The starting design is a 67-residue minibinder that lays two helices against a largely helical surface of its target, a DUF3450 domain-containing protein from an unclassified Paenibacillus. All structures and binding effects here are predictions rather than measurements, and they could be mistaken.

Target: MQQSLERLEGLARGCMKIVNHMHDGNGGASNPELARLKQAVDEVDKQLSGLRAGNGELDSQSIASLKEQIDQIERIAEPLNRQMENSYRQEVGSDTQAYQSLPIDEQREYEEAYHGKIDTMSMDKLKDNLSEMRSVLNGAS

Starting binder: MRRRSRKARERQEKRVRDFAEFLKALGDPDDETKEDLRELFEELRRQVPDDPELERELTEIYERAIS

Backbone model:
Amino acid sequence: MQQSLERLEGLARGCMKIVNHMHDGNGGASNPELARLKQAVDEVDKQLSGLRAGNGELDSQSIASLKEQIDQIERIAEPLNRQMENSYRQEVGSDTQAYQSLPIDEQREYEEAYHGKIDTMSMDKLKDNLSEMRSVLNGAS
Amino acid sequence: MRRRSRKARERQEKRVRDFAEFLKALGDPDDETKEDLRELFEELRRQVPDDPELERELTEIYERAIS
């Protein structure tokens, strides 16, 4: 039971790191859907920290609440993930010397495609962490 | 002596730092993620070919992440 809470907390902190990186890389508060995602993950992290600090246990009510919060995070993330996958489909990369000789607008297009790939990988990791958290919660039930 | 514009050098350094921060946020990758990281690493390495110190730093960051 206590090892499950440690595992959940580690996974939630991983979610927070990934979401914070995406949020910072995409203009911060100017993306309201990333802000919603960040808030949703932050609430899970706060609940787990509160359980750990209060020497609490994963009772059935807390498990149900955490599962609901994970579901909410996935609902927010799903349309973002589709959006970021479309950005990733653009071809990334070019000759390195030719890259630096490109007009600045074209260099920014490469940077945008590169960040799209980063964001796609970030969403995949978030999805994997949420799936693992759900697995831990199922085992604790 | 290498002659690069200050802006080009700053952009390359920023990309390596951003990659390092991304890898910290990503944590321990599974095998599928390692393949994606390899593609990303190769793309980023192509963008820093005239800076052996930065290329070495990038490679160390990458190899640590996939080990």

On the binder's first helix, R11 and R15 form salt bridges with target E111, while F22, A25 and L26 cover a patch around target I18. On its second helix, L37 and L40 rest on the target stretch from Y114 to M121, and E39 pairs with target K117. Farther along, binder R46 and P49 meet target T96. Each variant is made from the best design so far, called the baseline, and is compared with it.

What happens when the binder takes Q to L at position 47 and P to S at position 49?

Result: Predicted binding is essentially unchanged. Q47, on the second helix, only grazes target Q100, whereas leucine packs against target Y99 and Y110 and makes a backbone hydrogen bond to Q100. In the adjoining loop, serine loses proline's contact with target T96. Gain and loss may cancel, and neither mutation is kept.

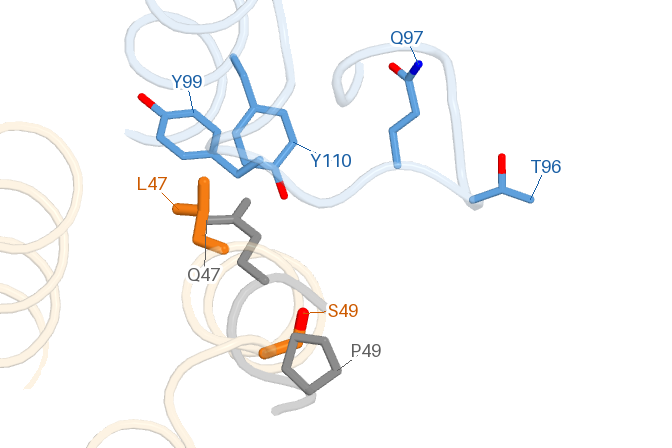
Q to L at position 47 and P to S at position 49 near target T96, Y99 and Y110, with old side chains gray, new ones orange and target residues blue. Each close-up shows one of several predicted models, with close polar atoms joined by dashes; the discussion ignores those that don't recur across predictions.

How does the binder fare with L to R at position 26 and E to D at position 39?

Result: It ranks far lower, and the model finds no reliable placement for it. L26 ordinarily packs on target I18 and K125, so arginine may bring an unwelcome positive charge beside that lysine. Aspartate may also be too short to preserve E39's salt bridge to target K117. Either could be responsible.

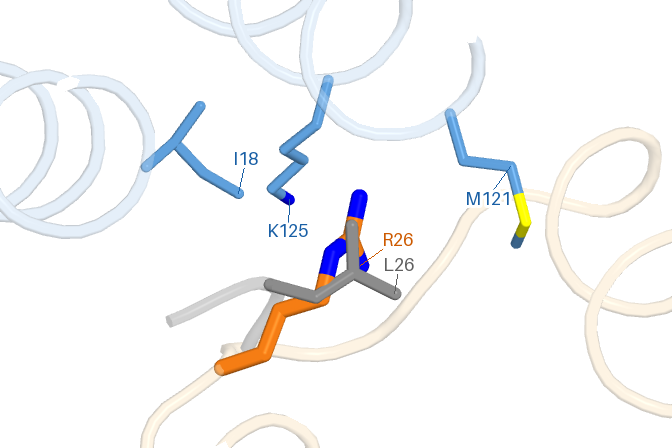
L to R at position 26, overlaid on the baseline pose, with target I18, M121 and K125.

What does F to K at position 19 do?

Result: The mutation is predicted to be strongly deleterious. F19, on the first helix, makes only glancing contact with target Y114, so its contacts do not explain why the complex becomes uncertain. The ring may support the binder's own helix packing, a job that charged lysine would do poorly.

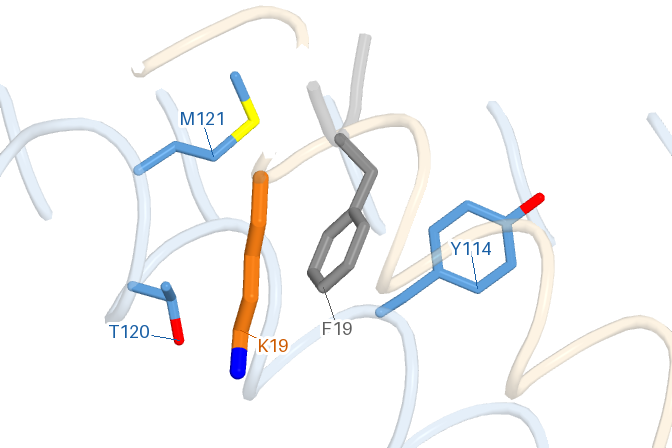
F to K at position 19, with target Y114, T120 and M121.

What follows from R to H at position 11 together with F to H at position 22?

Result: By the model, this variant is much less likely to bind, and its pose is unresolved. In the baseline, R11 hydrogen-bonds to target Q107 and pairs with E111, while F22 sits against target H21, I118 and M121. Histidine has less reach and charge than arginine and is more polar than phenylalanine, so both sites could suffer.

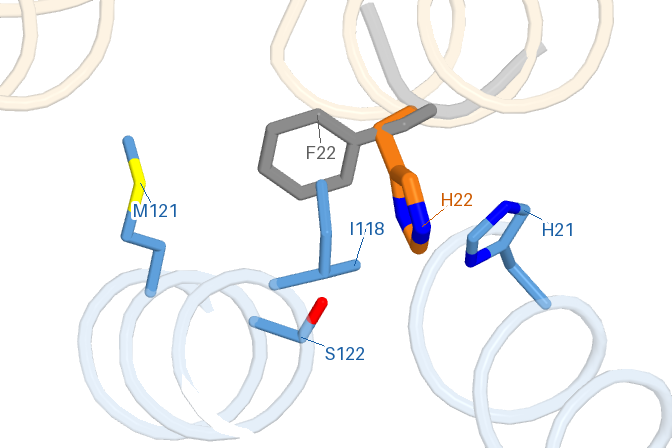
F to H at position 22, overlaid on the baseline pose, with target H21, I118, M121 and S122.

How do E to Q at position 21 and L to N at position 26 affect the design?

Result: Predicted binding is sharply reduced, with no dependable pose. Binder E21 only brushes target H21, making the loss of L26 the likelier cause: polar asparagine is a poor match for target I18 and the hydrocarbon stem of K125. The two mutations are not separated, however.

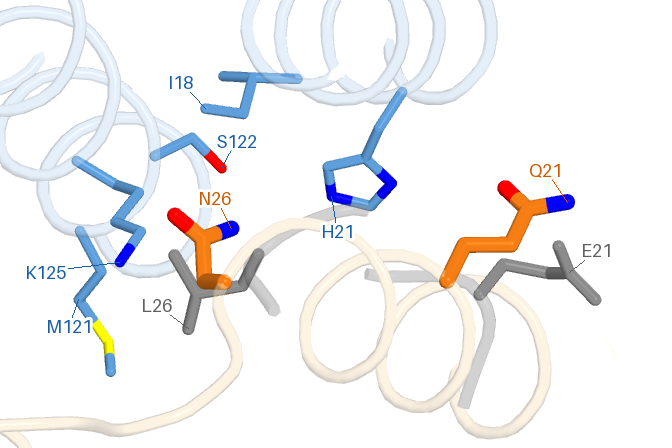
L to N at position 26 and E to Q at position 21, with target I18, H21, M121, S122 and K125.

What comes of A to G at position 25 with L to F at position 40?

Result: The pair ranks far below the baseline and cannot be placed with confidence. Glycine removes the methyl group that A25 sets against target K17 and I18, and it tends to loosen helices. Phenylalanine adds bulk where L40 fits among target Y114, K117 and I118.

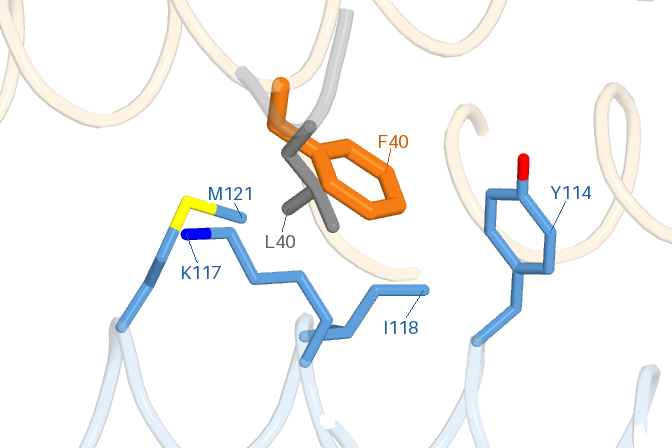
L to F at position 40, with target Y114, K117, I118 and M121.

What does L to F at position 40 do alone?

Result: It is predicted to be strongly deleterious by itself, again leaving the pose uncertain. Both residues are hydrophobic, so shape is the probable issue: a rigid ring may not fit where leucine meets target Y114, K117 and I118. This could account for the previous outcome, leaving the effect of glycine unknown.

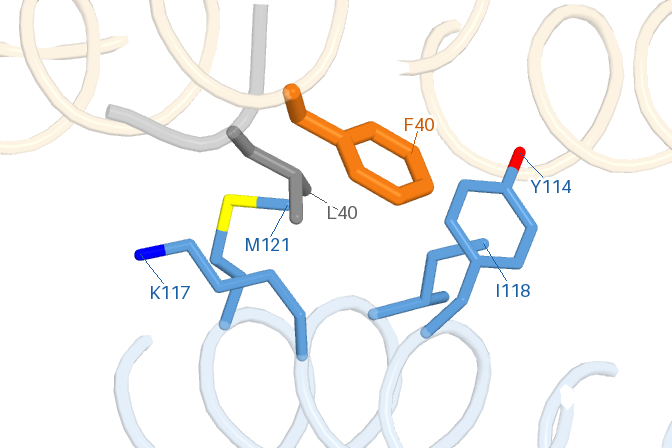
The single mutation L to F at position 40, beside target Y114, K117, I118 and M121.

How does the design respond to A to K at position 25?

Result: It ranks much lower, and no convincing complex emerges. Alanine lies close against target K17 and I18. A long, positive side chain probably crowds that spot and repels the target's lysine. The starting design remains the baseline.

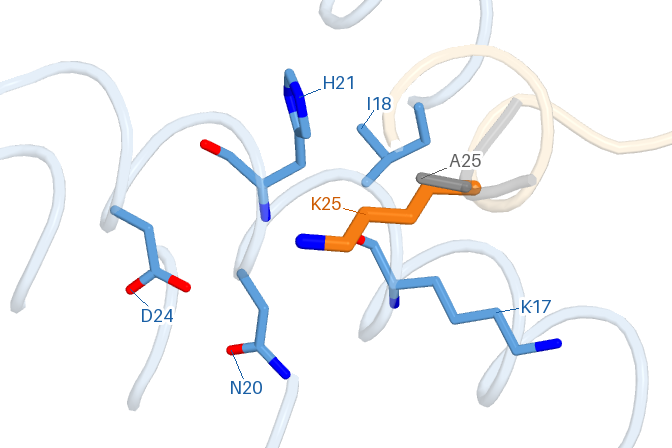
A to K at position 25, overlaid on the baseline pose, with target K17, I18, N20, H21 and D24.

What is the effect of R to H at position 15 and R to I at position 46?

Result: Predicted binding is improved, and this variant becomes the baseline. R15 gives up its hydrogen bond to target Y99 and salt bridge to E111, while histidine packs on target E111 and H115. At the far end of the second helix, isoleucine trades R46's contacts with target T96 for packing on S94, D95 and Y99. Compact side chains may sit better here than flexible arginines, but neither mutation can take sole credit.

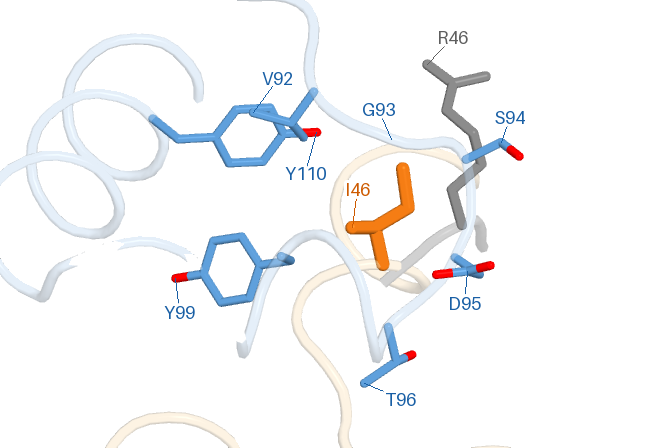
R to I at position 46, with target S94, D95, T96 and Y99 among the residues drawn.

What happens with R to Y at position 2 and L to F at position 40?

Result: The model makes this variant far less likely to bind and gives it no settled pose. R2, near the binder's N terminus, has no lasting contact with the target. The suspected misfit of phenylalanine against target Y114, K117 and I118 would be enough to explain the drop.

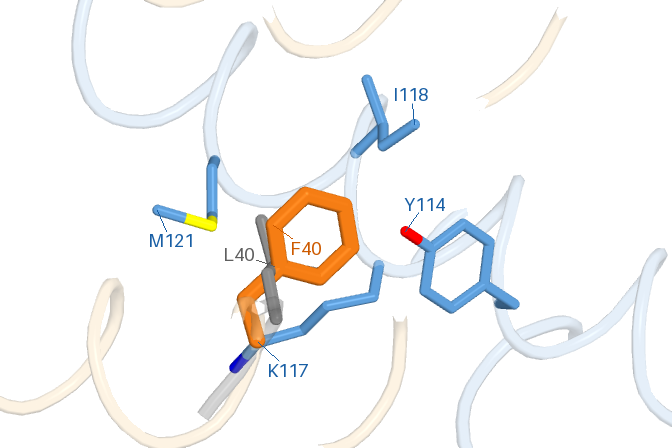
L to F at position 40, shown among target Y114, K117, I118 and M121.

How do R to N at position 2 and L to W at position 37 fare?

Result: Together they rank far lower, with the binder's placement in doubt. L37 packs on target M121, and the much larger tryptophan may force the surfaces apart. Since R2 lies away from the interface, position 37 is the stronger suspect, though it is not tested alone.

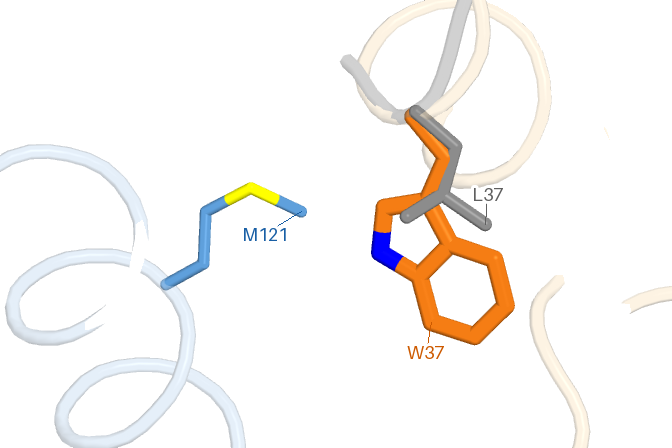
L to W at position 37, overlaid on the baseline pose, with target M121.

What do F to Q at position 19 and E to D at position 21 bring?

Result: Predicted binding falls steeply, and no trustworthy pose is found. Binder F19 and E21 hardly meet target Y114 and H21, respectively, so lost contacts explain little. Glutamine may remove internal support provided by the ring, and aspartate is less suited to a helix than glutamate.

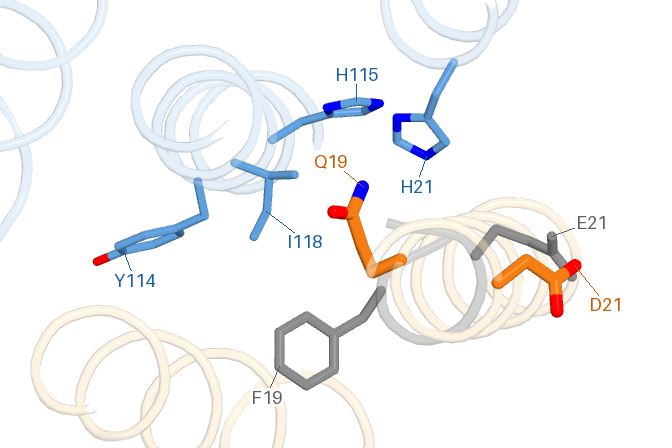
F to Q at position 19 and E to D at position 21, with target H21, Y114, H115 and I118.

What about H to D at position 15 combined with E to D at position 39?

Result: The combination is predicted to be strongly deleterious and leaves the complex ill-defined. Replacing H15, which packs on target E111 and H115, puts a negative charge beside that glutamate. Shortening E39 may also strain its salt bridge to target K117. Their separate costs are unknown.

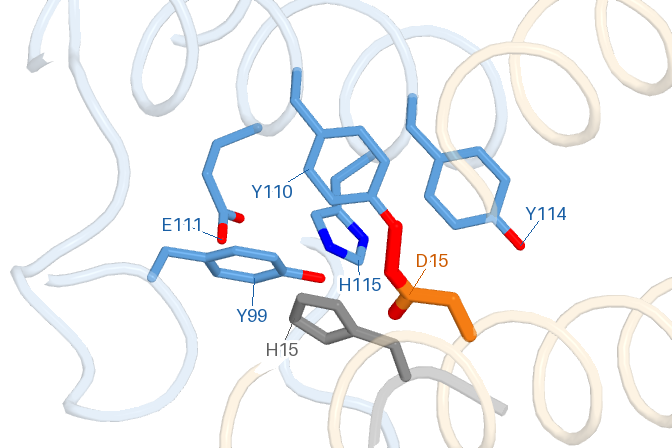
H to D at position 15, with target Y99, Y110, E111, Y114 and H115.

Where do E to Q at position 39 and L to M at position 44 leave the design?

Result: It ranks lower, though less drastically, and is set aside. Methionine packs on target Y114 as L44 does, but neutral glutamine loses the salt bridge to target K117 and finds no stable partner. The missing charge is a plausible cause, although methionine could contribute.

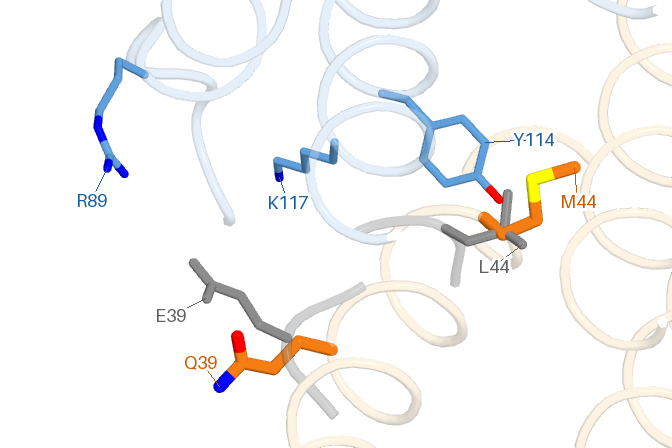
E to Q at position 39 and L to M at position 44, with target R89, Y114 and K117.

What results from I to S at position 46 and P to N at position 49?

Result: The pair is predicted to be roughly neutral, so the baseline stands. Isoleucine's packing on target S94, D95 and Y99 gives way to a backbone hydrogen bond with Q100. Asparagine hydrogen-bonds to target Q100, which proline only skims, and binder Q47 adds a backbone bond to it. Meanwhile, binder E39 loses its salt bridge to target K117. The new polar contacts may offset these losses.

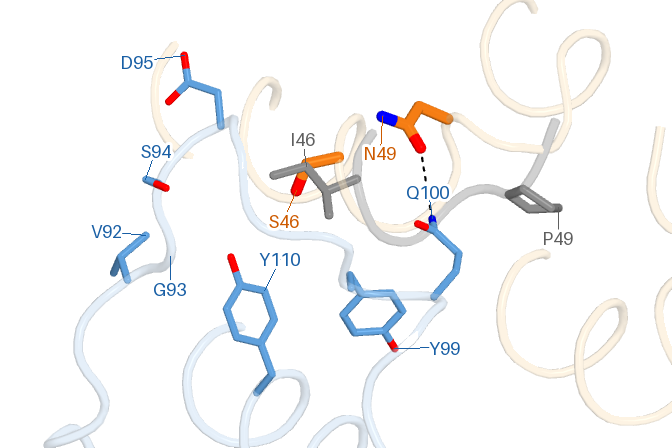
I to S at position 46 and P to N at position 49, with target residues including S94, D95, Y99 and Q100.

How does the binder take F to L at position 19 and D to S at position 50?

Result: It is much less likely to bind, by the model, which cannot place it reliably. F19 has only marginal contact with target Y114, as does the loop residue D50 with target T96, so the interface offers no clear explanation. Leucine is hydrophobic, hinting that the size or shape of F19 matters too, but the loop mutation could share the blame.

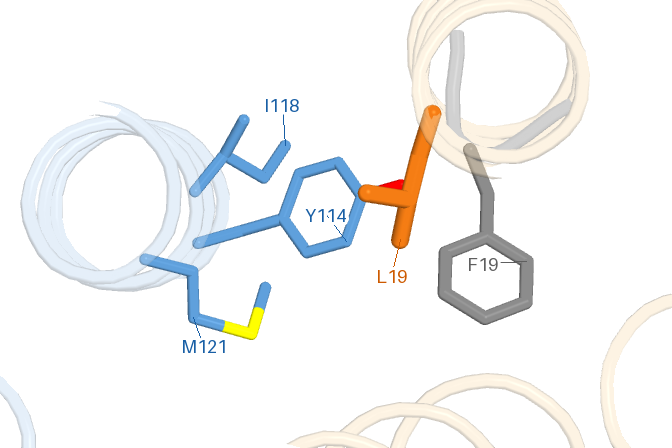
F to L at position 19, with target Y114, I118 and M121.

What does Q to L at position 47 do by itself?

Result: The variant ranks higher and becomes the baseline. In this background, Q47 packs on target Y99, Y110 and E111, while leucine packs on Y99, E111 and Y114. A nonpolar side chain probably suits these tyrosine rings better. Elsewhere, binder D18 and P49 gain packing on target H115 and Q100, respectively, and binder E43 gains a salt bridge to target K117. The same leucine brought no net gain in the first variant, perhaps because of the accompanying serine or the different residues at positions 15 and 46.

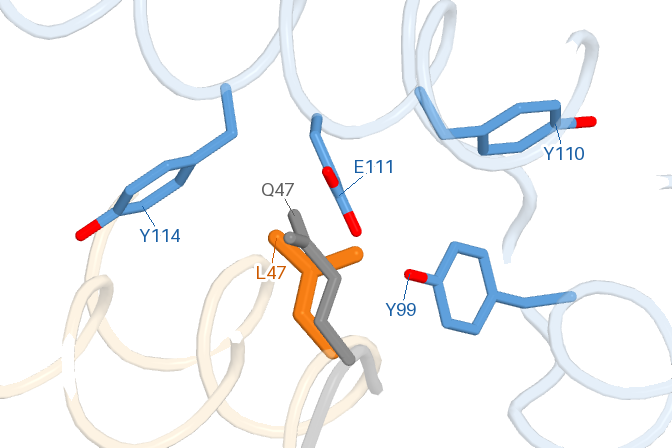
Q to L at position 47, with target Y99, Y110, E111 and Y114.

What is the outcome of E to R at position 32 and E to L at position 43?

Result: Both are kept, as the pair is predicted to be beneficial. E32 has no regular target partner, whereas arginine forms a salt bridge with target D128. Leucine gives up E43's salt bridge to target K117 but packs on A113, Y114 and K117, and binder D36 now pairs with that lysine. There are apparent costs: binder H15 and D18 lose contact with target H115, and binder D30 comes near the like-charged target D128. The new charge pairs and wider nonpolar contact may outweigh these, though each mutation's share is unknown.

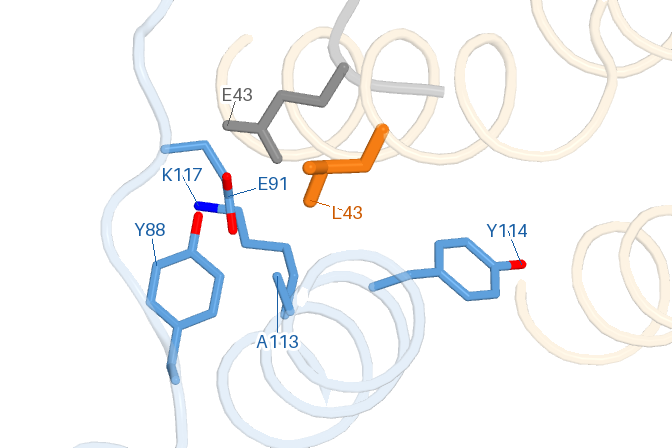
E to L at position 43, with target Y88, E91, A113, Y114 and K117.

This last variant is the best overall, ranking far above the start with a confidently predicted interface. It carries H15, R32, L43, I46 and L47 in place of the original residues.

Final binder: MRRRSRKARERQEKHVRDFAEFLKALGDPDDRTKEDLRELFELLRILVPDDPELERELTEIYERAIS

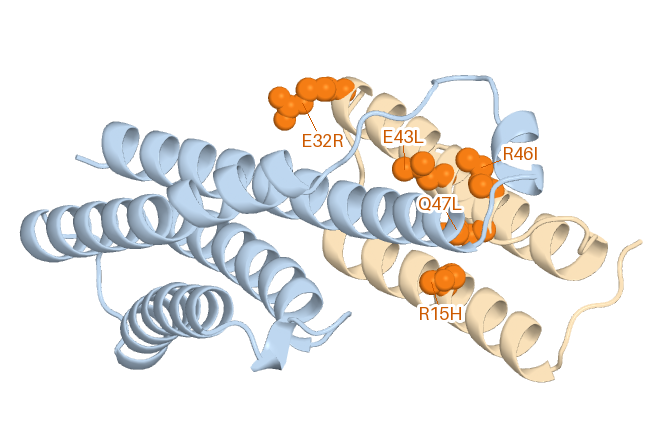
The whole final complex, with the target pale blue, the binder pale orange and side chains that differ from the start as orange spheres.

For this target, the predictions favor a closely fitted hydrophobic center. Binder F22, A25 and L26 cover the patch from target K17 and I18 across to I118, M121 and K125, with an aromatic ring, a small side chain and an aliphatic one. Binder L37 and L40 meet target M121 and its helical neighbors, and L43, L44 and L47 gather around target Y114. Binder F19 is worth keeping despite its slight contact, since every variant replacing it ranks far lower. Positions 46 and 49 appear more tolerant.

Around that center, the predictions favor complementary charges: binder R11 opposite target E111, R32 opposite target D128, and the acidic D36 and E39 beside target K117. Binder H15 hydrogen-bonds to target E111 in the final complex. The clearest mutations to avoid are lysine at binder position 19 or 25 and phenylalanine at 40. Evidence from paired mutations also argues, less firmly, against polar residues at 22 or 26, tryptophan at 37, an acid at 15, and shortening or neutralizing E39.